An arginine on one of the target's helices marked the binding site, which also took in a patch of aliphatic side chains and a loop bearing lysines and a tyrosine. The target was a putative helix-turn-helix domain from Tenacibaculum, and the binder was a nanobody. All structures and binding effects were computed, and experiments might show otherwise.

Target sequence: MENNVVFVSVPLQEWTDIKNMVQDISNFLQQTKDNGKPENLTVKEACEFLRCSRNTFQKYIHDGDLSVIKDQNKKYSKVTVKRSELHRFVAQRSSF

Starting nanobody: EVQLVESGGGLVQAGGSLRLSCVASGIIIRNDEMAWYRQPPGNERDWVATIGKDDTEYADSVKGRFTVSRDNAKNTLYLQMNSLEPEDTATYYCWDEDRFIWGQGTLVTVSS

Backbone model:
Amino acid sequence: MENNVVFVSVPLQEWTDIKNMVQDISNFLQQTKDNGKPENLTVKEACEFLRCSRNTFQKYIHDGDLSVIKDQNKKYSKVTVKRSELHRFVAQRSSF
Amino acid sequence: EVQLVESGGGLVQAGGSLRLSCVASGIIIRNDEMAWYRQPPGNERDWVATIGKDDTEYADSVKGRFTVSRDNAKNTLYLQMNSLEPEDTATYYCWDEDRFIWGQGTLVTVSS
């Protein structure tokens, strides 16, 4: 082969379809990883998810970076952390 | 109403021991993740120990010296502190991690 460089042209729509397909696969893999896992976590489980200390978790809550949910019960009901909120928190802090 | 009330703090010589109590009213702590935090003078609150239904965890600085326990019949959380050091001087707070409830605090002073 005398030419070590190959250029390929791809229609815009076909490139867009490939990008969408990659996104769909990524979403499916994430969904598969979370399949069967509970949506509602305790604070202890949330710290394990984030791999952070209790001190760090308290700071995230205090600063408003991470939200927790009380049940619809009274103000002293148990607090839960949504798995979707943890995924959002991690995604927000990632560089892209 | 709902309260966590700590007691048992005081002045103790280095090498001594104290037992802190945290009495809960208005809630049942039997199945809650309960914790002790401490706030040294002029510093932020630091996690000390946590007791859950089946396990306990400790900060590295207190492992082997402190023991967290719970008496469900008395609805009371305890912290046994042995081999106390001046660096253990702080206000100690009871925390219900599942409900986000703090106690009032009890002061522990360890003299050298």
């Amino acid at each position: 082969m005398e030419n070590n460089v190959v250029f390929v042209s791809v229609p815009l729509q076909e490139w867009t379809d490939i990008k969408n397909m990659v996104q769909d696969i990524s979403n499916f893999l994430q969904q598969t990883k979370d399949n069967g896992k509970p949506e509602n976590l305790t604070v202890k489980e949330a710290c394990e998810f984030l791999r952070c200390s209790r001190n760090t978790f308290q700071k995230y809550i205090h600063d408003g970076d991470l939200s927790v949910i009380k049940d619809q019960n009274k103000k002293y009901s148990k607090v839960t952390v949504k798995r979707s909120e943890l995924h959002r928190f991690v995604a927000q802090r990632s560089s892209f | 109403e709902v309260q966590l009330v700590e007691s048992g703090g005081g002045l103790v010589q280095a090498g001594g021991s104290l037992r802190l109590s945290c009495v809960a009213s208005g809630i049942i702590i039997r199945n809650d993740e309960m914790a002790w935090y401490r706030q040294p003078p002029g510093n932020e609150r630091d996690w000390v120990a946590t007791i859950g239904k089946d396990d306990t965890e400790y900060a590295d600085s207190v492992k082997g010296r402190f023991t967290v326990s719970r008496d469900n019949a008395k609805n009371t959380l305890y912290l046994q502190m042995n081999s106390l050091e001046p660096e253990d001087t702080a206000t100690y707070y009871c925390w219900d991690e599942d409900r986000f409830i703090w106690g009032q605090g009890t002061l522990v002073t360890v003299s050298s």

Residues were numbered sequentially along each chain, not by an antibody scheme. Each variant carried mutations in the binder and was compared with its parent, the best design up to that point.

The first variant combined N31D and D32M in CDR1, where N31 had grazed target K78 and D32 had formed a salt bridge with it. With these mutations, the binder's predicted hold on the target was essentially unchanged. D31 made no lasting contact, M32 lay against the lysine, and binder D98 also lost its salt bridge to it. Ion pairing with K78 therefore seemed dispensable or replaceable by packing. The parent was retained.

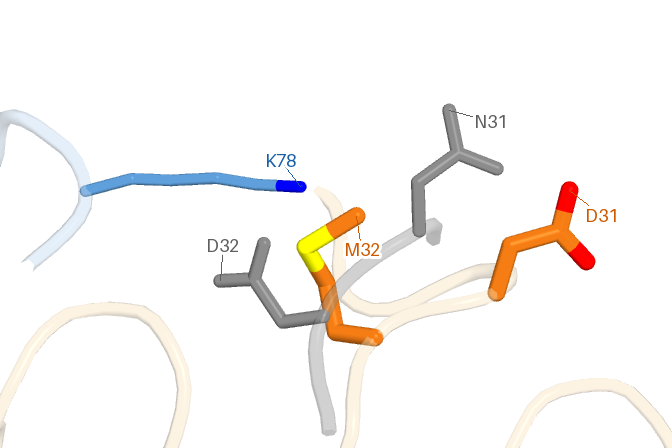
N31D and D32M beside target K78, with old side chains in gray, new ones in orange and target residues in blue. Throughout, dashed lines are the polar contacts of just the one model drawn; only those that persist from model to model count as bonds in the text.

E57D shortened a CDR2 glutamate that had been paired with target R54. The variant's modelled engagement remained about steady, and the mutation was not kept. D57 no longer reached the target, and the bridge between binder D98 and target K78 also lapsed, suggesting that neither pair was essential in this background.

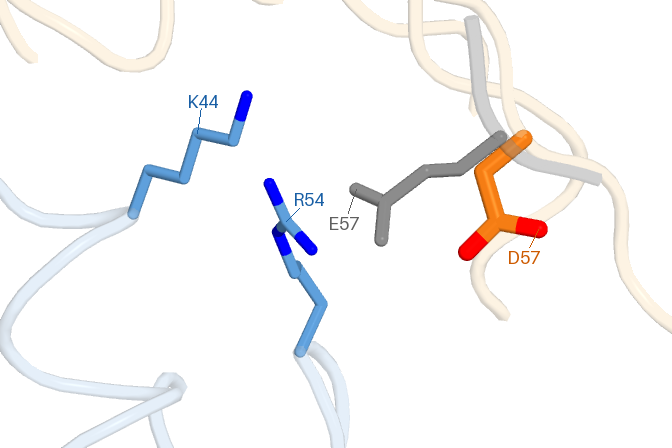
E57D near target K44 and R54.

D98F and F100V were made together in CDR3. D98 had rested against target K78 in a salt bridge and shared a main-chain hydrogen bond with target V79, while F100 had sat among target V43, V68 and V79. Predicted binding trailed that of the parent by a wide margin, and the variant could not be placed reliably. Added bulk at 98 or poorer filling of the hydrophobic patch could each have been responsible.

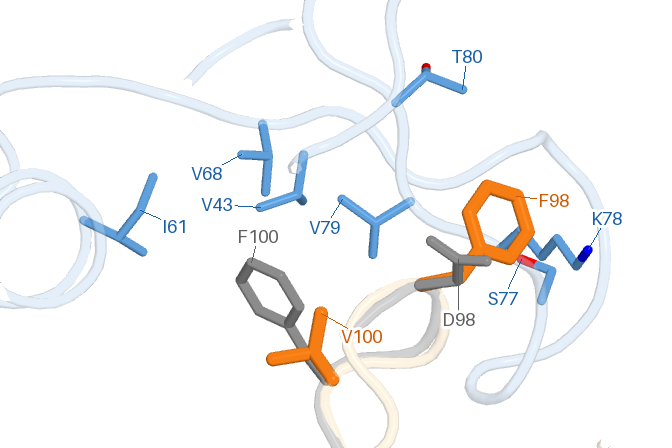
D98F and F100V overlaid on the parent's pose, with target residues including V43, V68, K78 and V79.

D98H altered the same aspartate, beside target K78 and V79, on its own. Introducing it greatly decreased predicted affinity and left the binding geometry uncertain. A change at 98 was thus enough to upset the modelled complex, possibly because a ring fitted badly where the two backbones met.

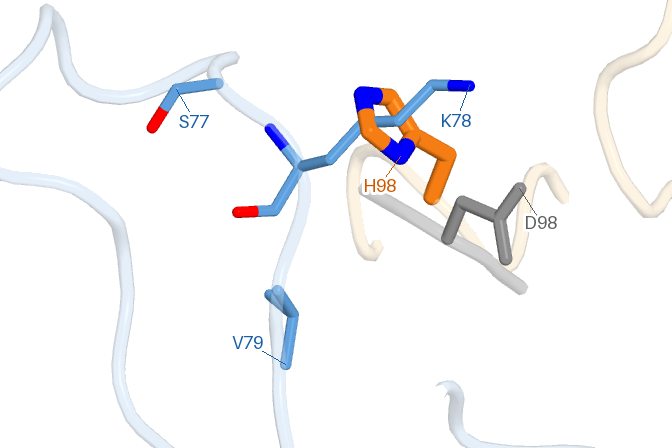
D98H overlaid on the parent's pose beside target S77, K78 and V79.

E97Y replaced a CDR3 glutamate that had lain against target V43 and R54 and formed a salt bridge with the arginine. Computed affinity was sharply reduced, and no dependable arrangement emerged. Glutamate offered both methylene groups for packing and a charge for R54, a combination that the larger, neutral tyrosine probably could not reproduce.

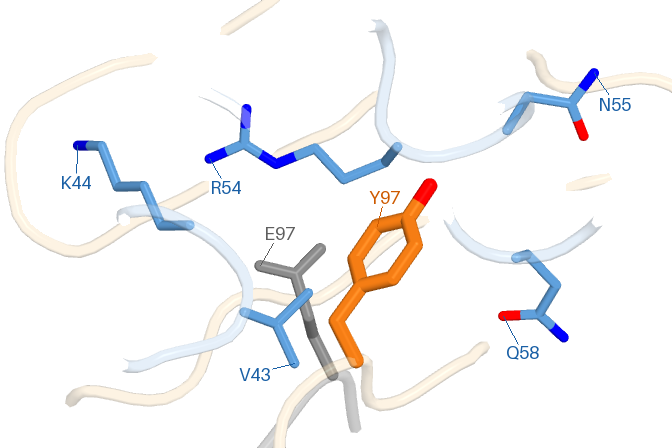
E97Y among target V43, K44, R54, N55 and Q58.

I28L changed a CDR1 residue without stable target contacts, and the accompanying D98T changed the aspartate at target K78 and V79. With this pair, the predicted hold tightened, and both mutations were carried forward. L28 stayed out of contact, while T98 preserved the packing and the main-chain hydrogen bond. Salt bridges to K78 from binder positions 32 and 98 disappeared, but binder Y37 gained a hydrogen bond to target Q58 and binder T50 settled against target R54. Threonine's preference for an extended backbone may have helped, although its effect was not separated from that of I28L.

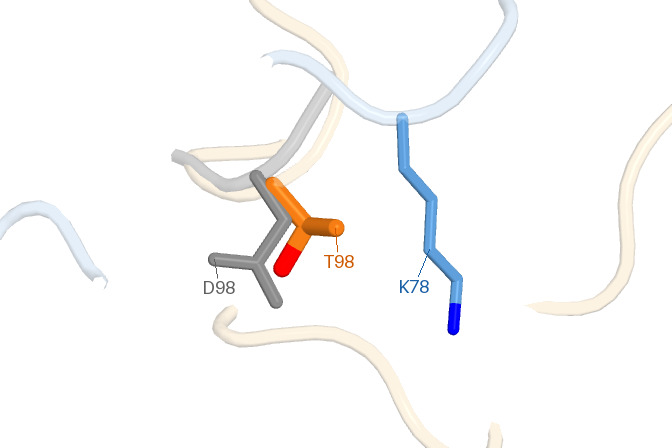
D98T beside target K78.

T50L and E57I placed aliphatic side chains in CDR2. T50 had contacted target R54, and E57 had paired with that arginine while leaning on target K44. Modelled engagement weakened. L50 only brushed R54, I57 lost steady contact, and binder W95 and F100 came away from target Q58 and I61, respectively. Since losing the salt bridge had been tolerated in E57D, the cost may have come from the bulk at 50 or from setting nonpolar groups beside a charged surface.

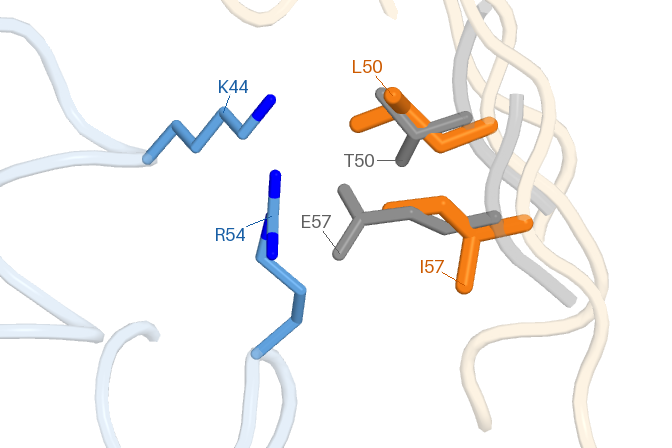
T50L and E57I near target K44 and R54.

I101W enlarged a CDR3 residue that had rested on target Y76. Predicted binding surpassed that of the parent, and this variant became the new parent. W101 made only a glancing contact with target K70, so the contacts did not explain the gain.

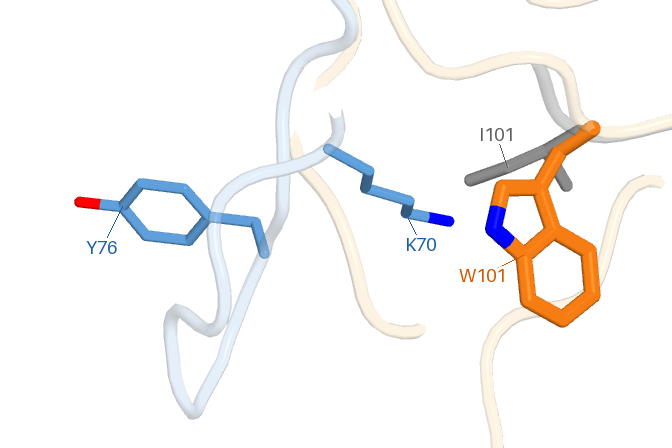
I101W with target K70 and Y76.

W95Y exchanged the CDR3 aromatic residue lying against target Q58. Introducing it left predicted affinity about unchanged, and W95 was retained. Y95 kept the packing and added a hydrogen bond to the glutamine, while binder Y37 lost its own, apparently an even trade.

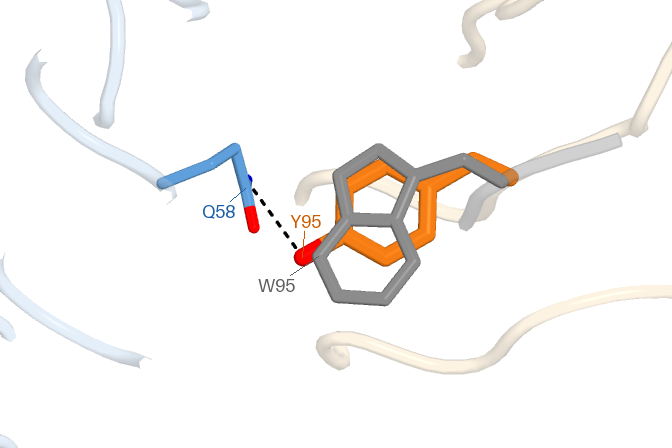
W95Y beside target Q58.

T98L was combined with F100I. T98 had adjoined target K78 and bonded to the backbone of V79, and F100 had covered target V43, I61, V68 and V79. Expected affinity was much reduced, with no trustworthy model of the complex. Leucine may have crowded the backbone pairing, or isoleucine may have covered too little of the patch.

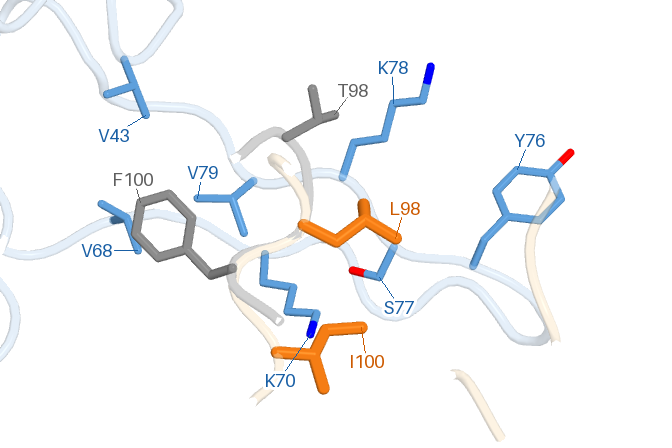
T98L and F100I overlaid on the parent's pose, with target residues including V43, V68, K78 and V79.

D55Y and W101D replaced a CDR2 aspartate paired with target K44 and the tryptophan that skimmed target K70. With both present, the predicted hold loosened markedly, and the binder's position was unresolved. Loss of the ion pair and exchange of a large ring for a small acid were both plausible causes.

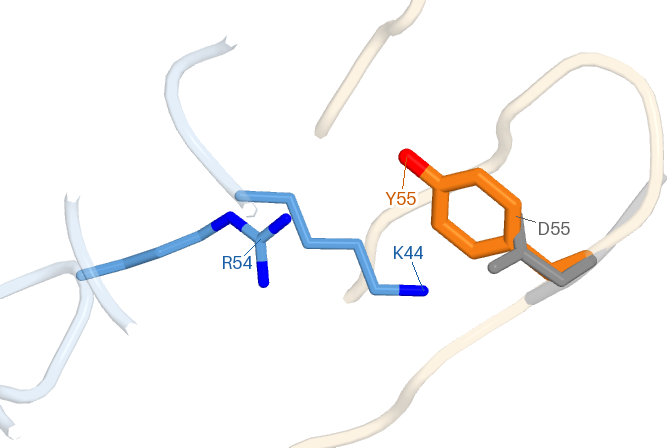
D55Y overlaid on the parent's pose near target K44 and R54.

W95E and W101F substituted the CDR3 tryptophans, the former set against target Q58 and the latter just reaching target K70. Modelled engagement faded greatly. Yet E95 hydrogen-bonded to Q58, F101 met target Y76, and binder F100 gained contact with target F57. These contacts did not account for the decline, though the tolerance of W95Y hinted that aromatic packing at 95 mattered more than a hydrogen bond.

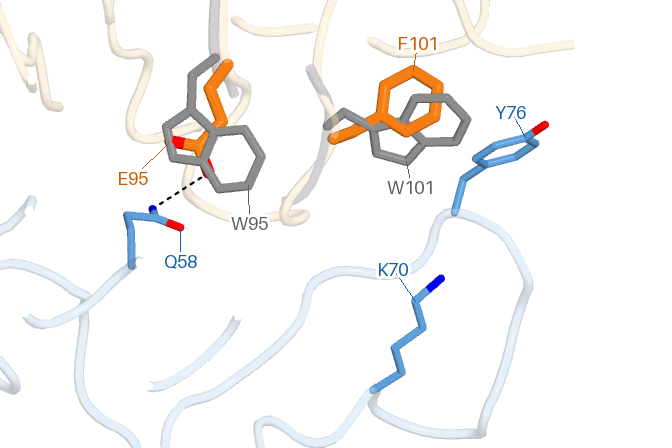
W95E and W101F with target Q58, K70 and Y76.

R99W replaced a CDR3 arginine that had run along target Y76 and K78, close to the lysine's like charge. Predicted binding fell far behind that of the parent, and no reliable placement was found. Any relief of repulsion was presumably outweighed by the poor fit of a rigid indole where a flexible chain had followed the loop.

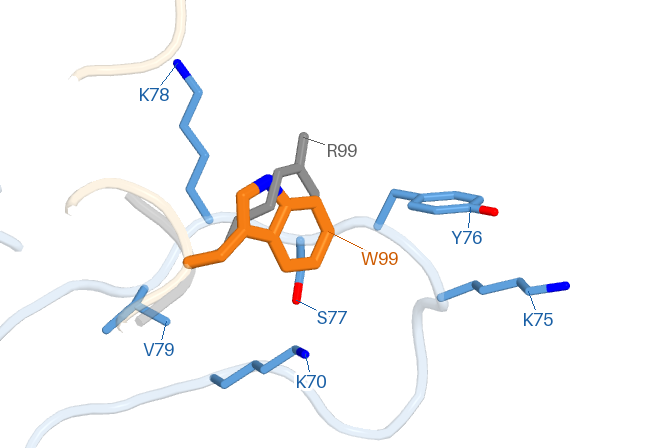
R99W beside target K70 and the loop from K75 to V79.

E97K reversed the charge of the glutamate at target V43 and R54, while F100L removed the ring from the aliphatic patch. Together they strongly decreased computed affinity, leaving no well-defined complex. Repulsion between binder K97 and target R54 was a likely contributor, but could not be distinguished from lost packing at 100.

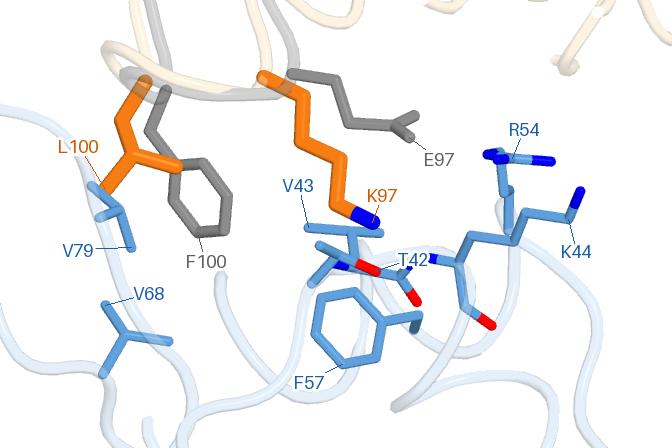
E97K and F100L overlaid on the parent's pose, with target residues including V43, R54, V68 and V79.

T98N put an amide in place of the threonine next to target K78 and V79. Predicted affinity after this mutation was greatly reduced. N98 nevertheless kept both contacts, and binder D32 regained its bridge to K78, although binder E97 lost its packing against target R54. The local contacts offered little explanation; threonine's β-branched shape may have positioned CDR3 in a way that asparagine could not.

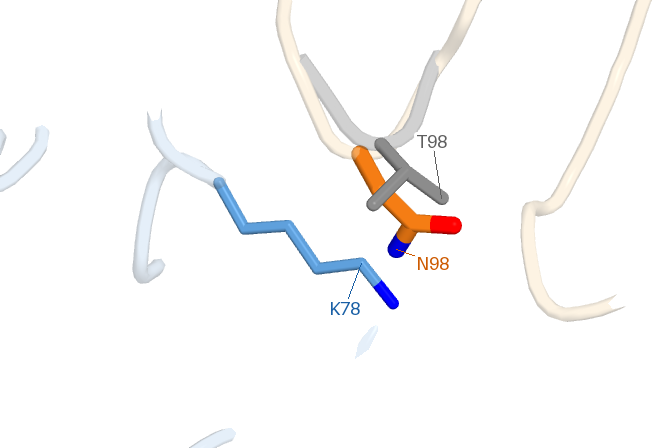
T98N beside target K78.

D32Y and F100Y introduced tyrosines at a CDR1 position that had lightly touched target K78 and at the CDR3 position covering target V43, I61, V68 and V79. The predicted hold became far looser, and the contacts could not be assigned. Burying a hydroxyl in a nonpolar patch might have been costly, though the added bulk at 32 could not be excluded.

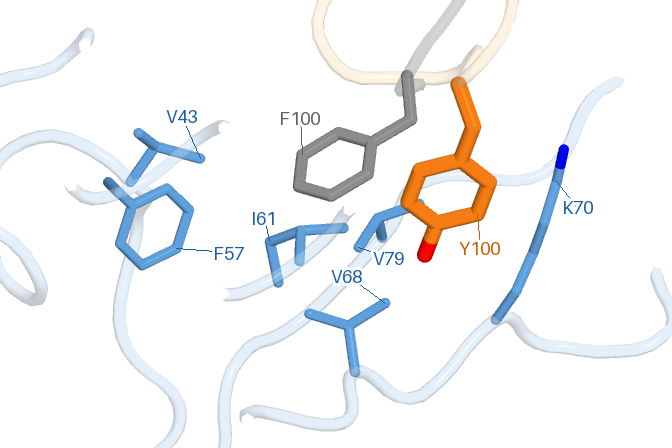
F100Y overlaid on the parent's pose, with target residues including V43, I61, V68 and V79.

I27L and E33D were conservative CDR1 mutations. In the parent, I27 had grazed target Y76 and E33 had made no persistent contact. The variant's modelled engagement intensified, and both mutations were kept. L27 had no steady partner and D33 only brushed target T42, so direct contacts left the improvement unexplained.

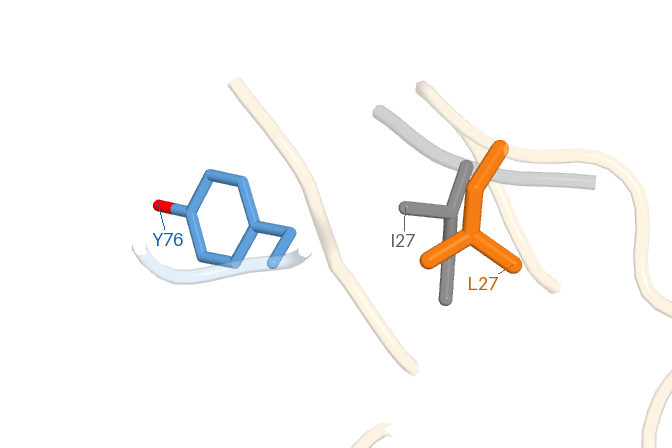
I27L near target Y76.

This variant was the best overall. It carried I27L, I28L, E33D, D98T and I101W, and was predicted to bind far better than the starting nanobody, through a confidently modelled interface.

Final nanobody: EVQLVESGGGLVQAGGSLRLSCVASGLLIRNDDMAWYRQPPGNERDWVATIGKDDTEYADSVKGRFTVSRDNAKNTLYLQMNSLEPEDTATYYCWDETRFWWGQGTLVTVSS

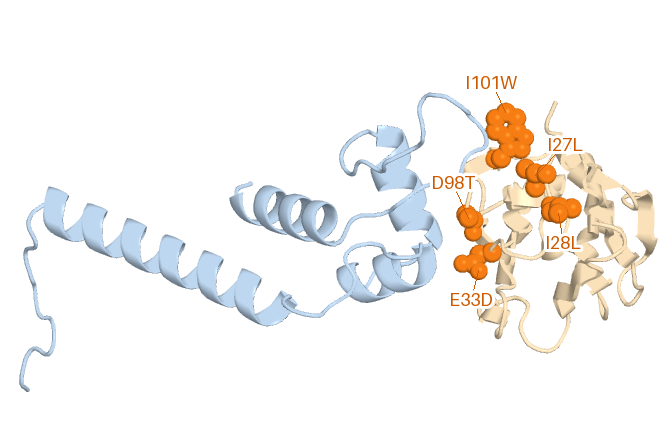
The final complex, with the target in pale blue, the binder in pale orange and side chains that differ from the start as orange spheres.

Overall, the predictions favored an interface centred on binder CDR3. It had glutamate at 97 against target V43 and R54, threonine at 98 pairing with the backbone of target V79, and a flexible arginine at 99 along target Y76 to K78. Phenylalanine at 100 covered target V43, I61, V68 and V79. Position 95 accepted either tryptophan or tyrosine against target Q58, and tryptophan was preferred to isoleucine at 101, where it lay on target Y76 in the final model. Around this core, the binder's acidic D55 and E57 met target K44 and R54, its W47 and T50 flanked the arginine, and its Y37 hydrogen-bonded to target Q58.

The predictions disfavored tyrosine at 97, histidine or asparagine at 98, and tryptophan at 99. Every replacement of F100 also fared badly, as did nonpolar or aromatic substitutions in CDR2, although each came with a second mutation. The favored binder thus kept acids opposite the target's basic helical surface, a compact side chain where the backbones met, and a nonpolar ring over the aliphatic patch.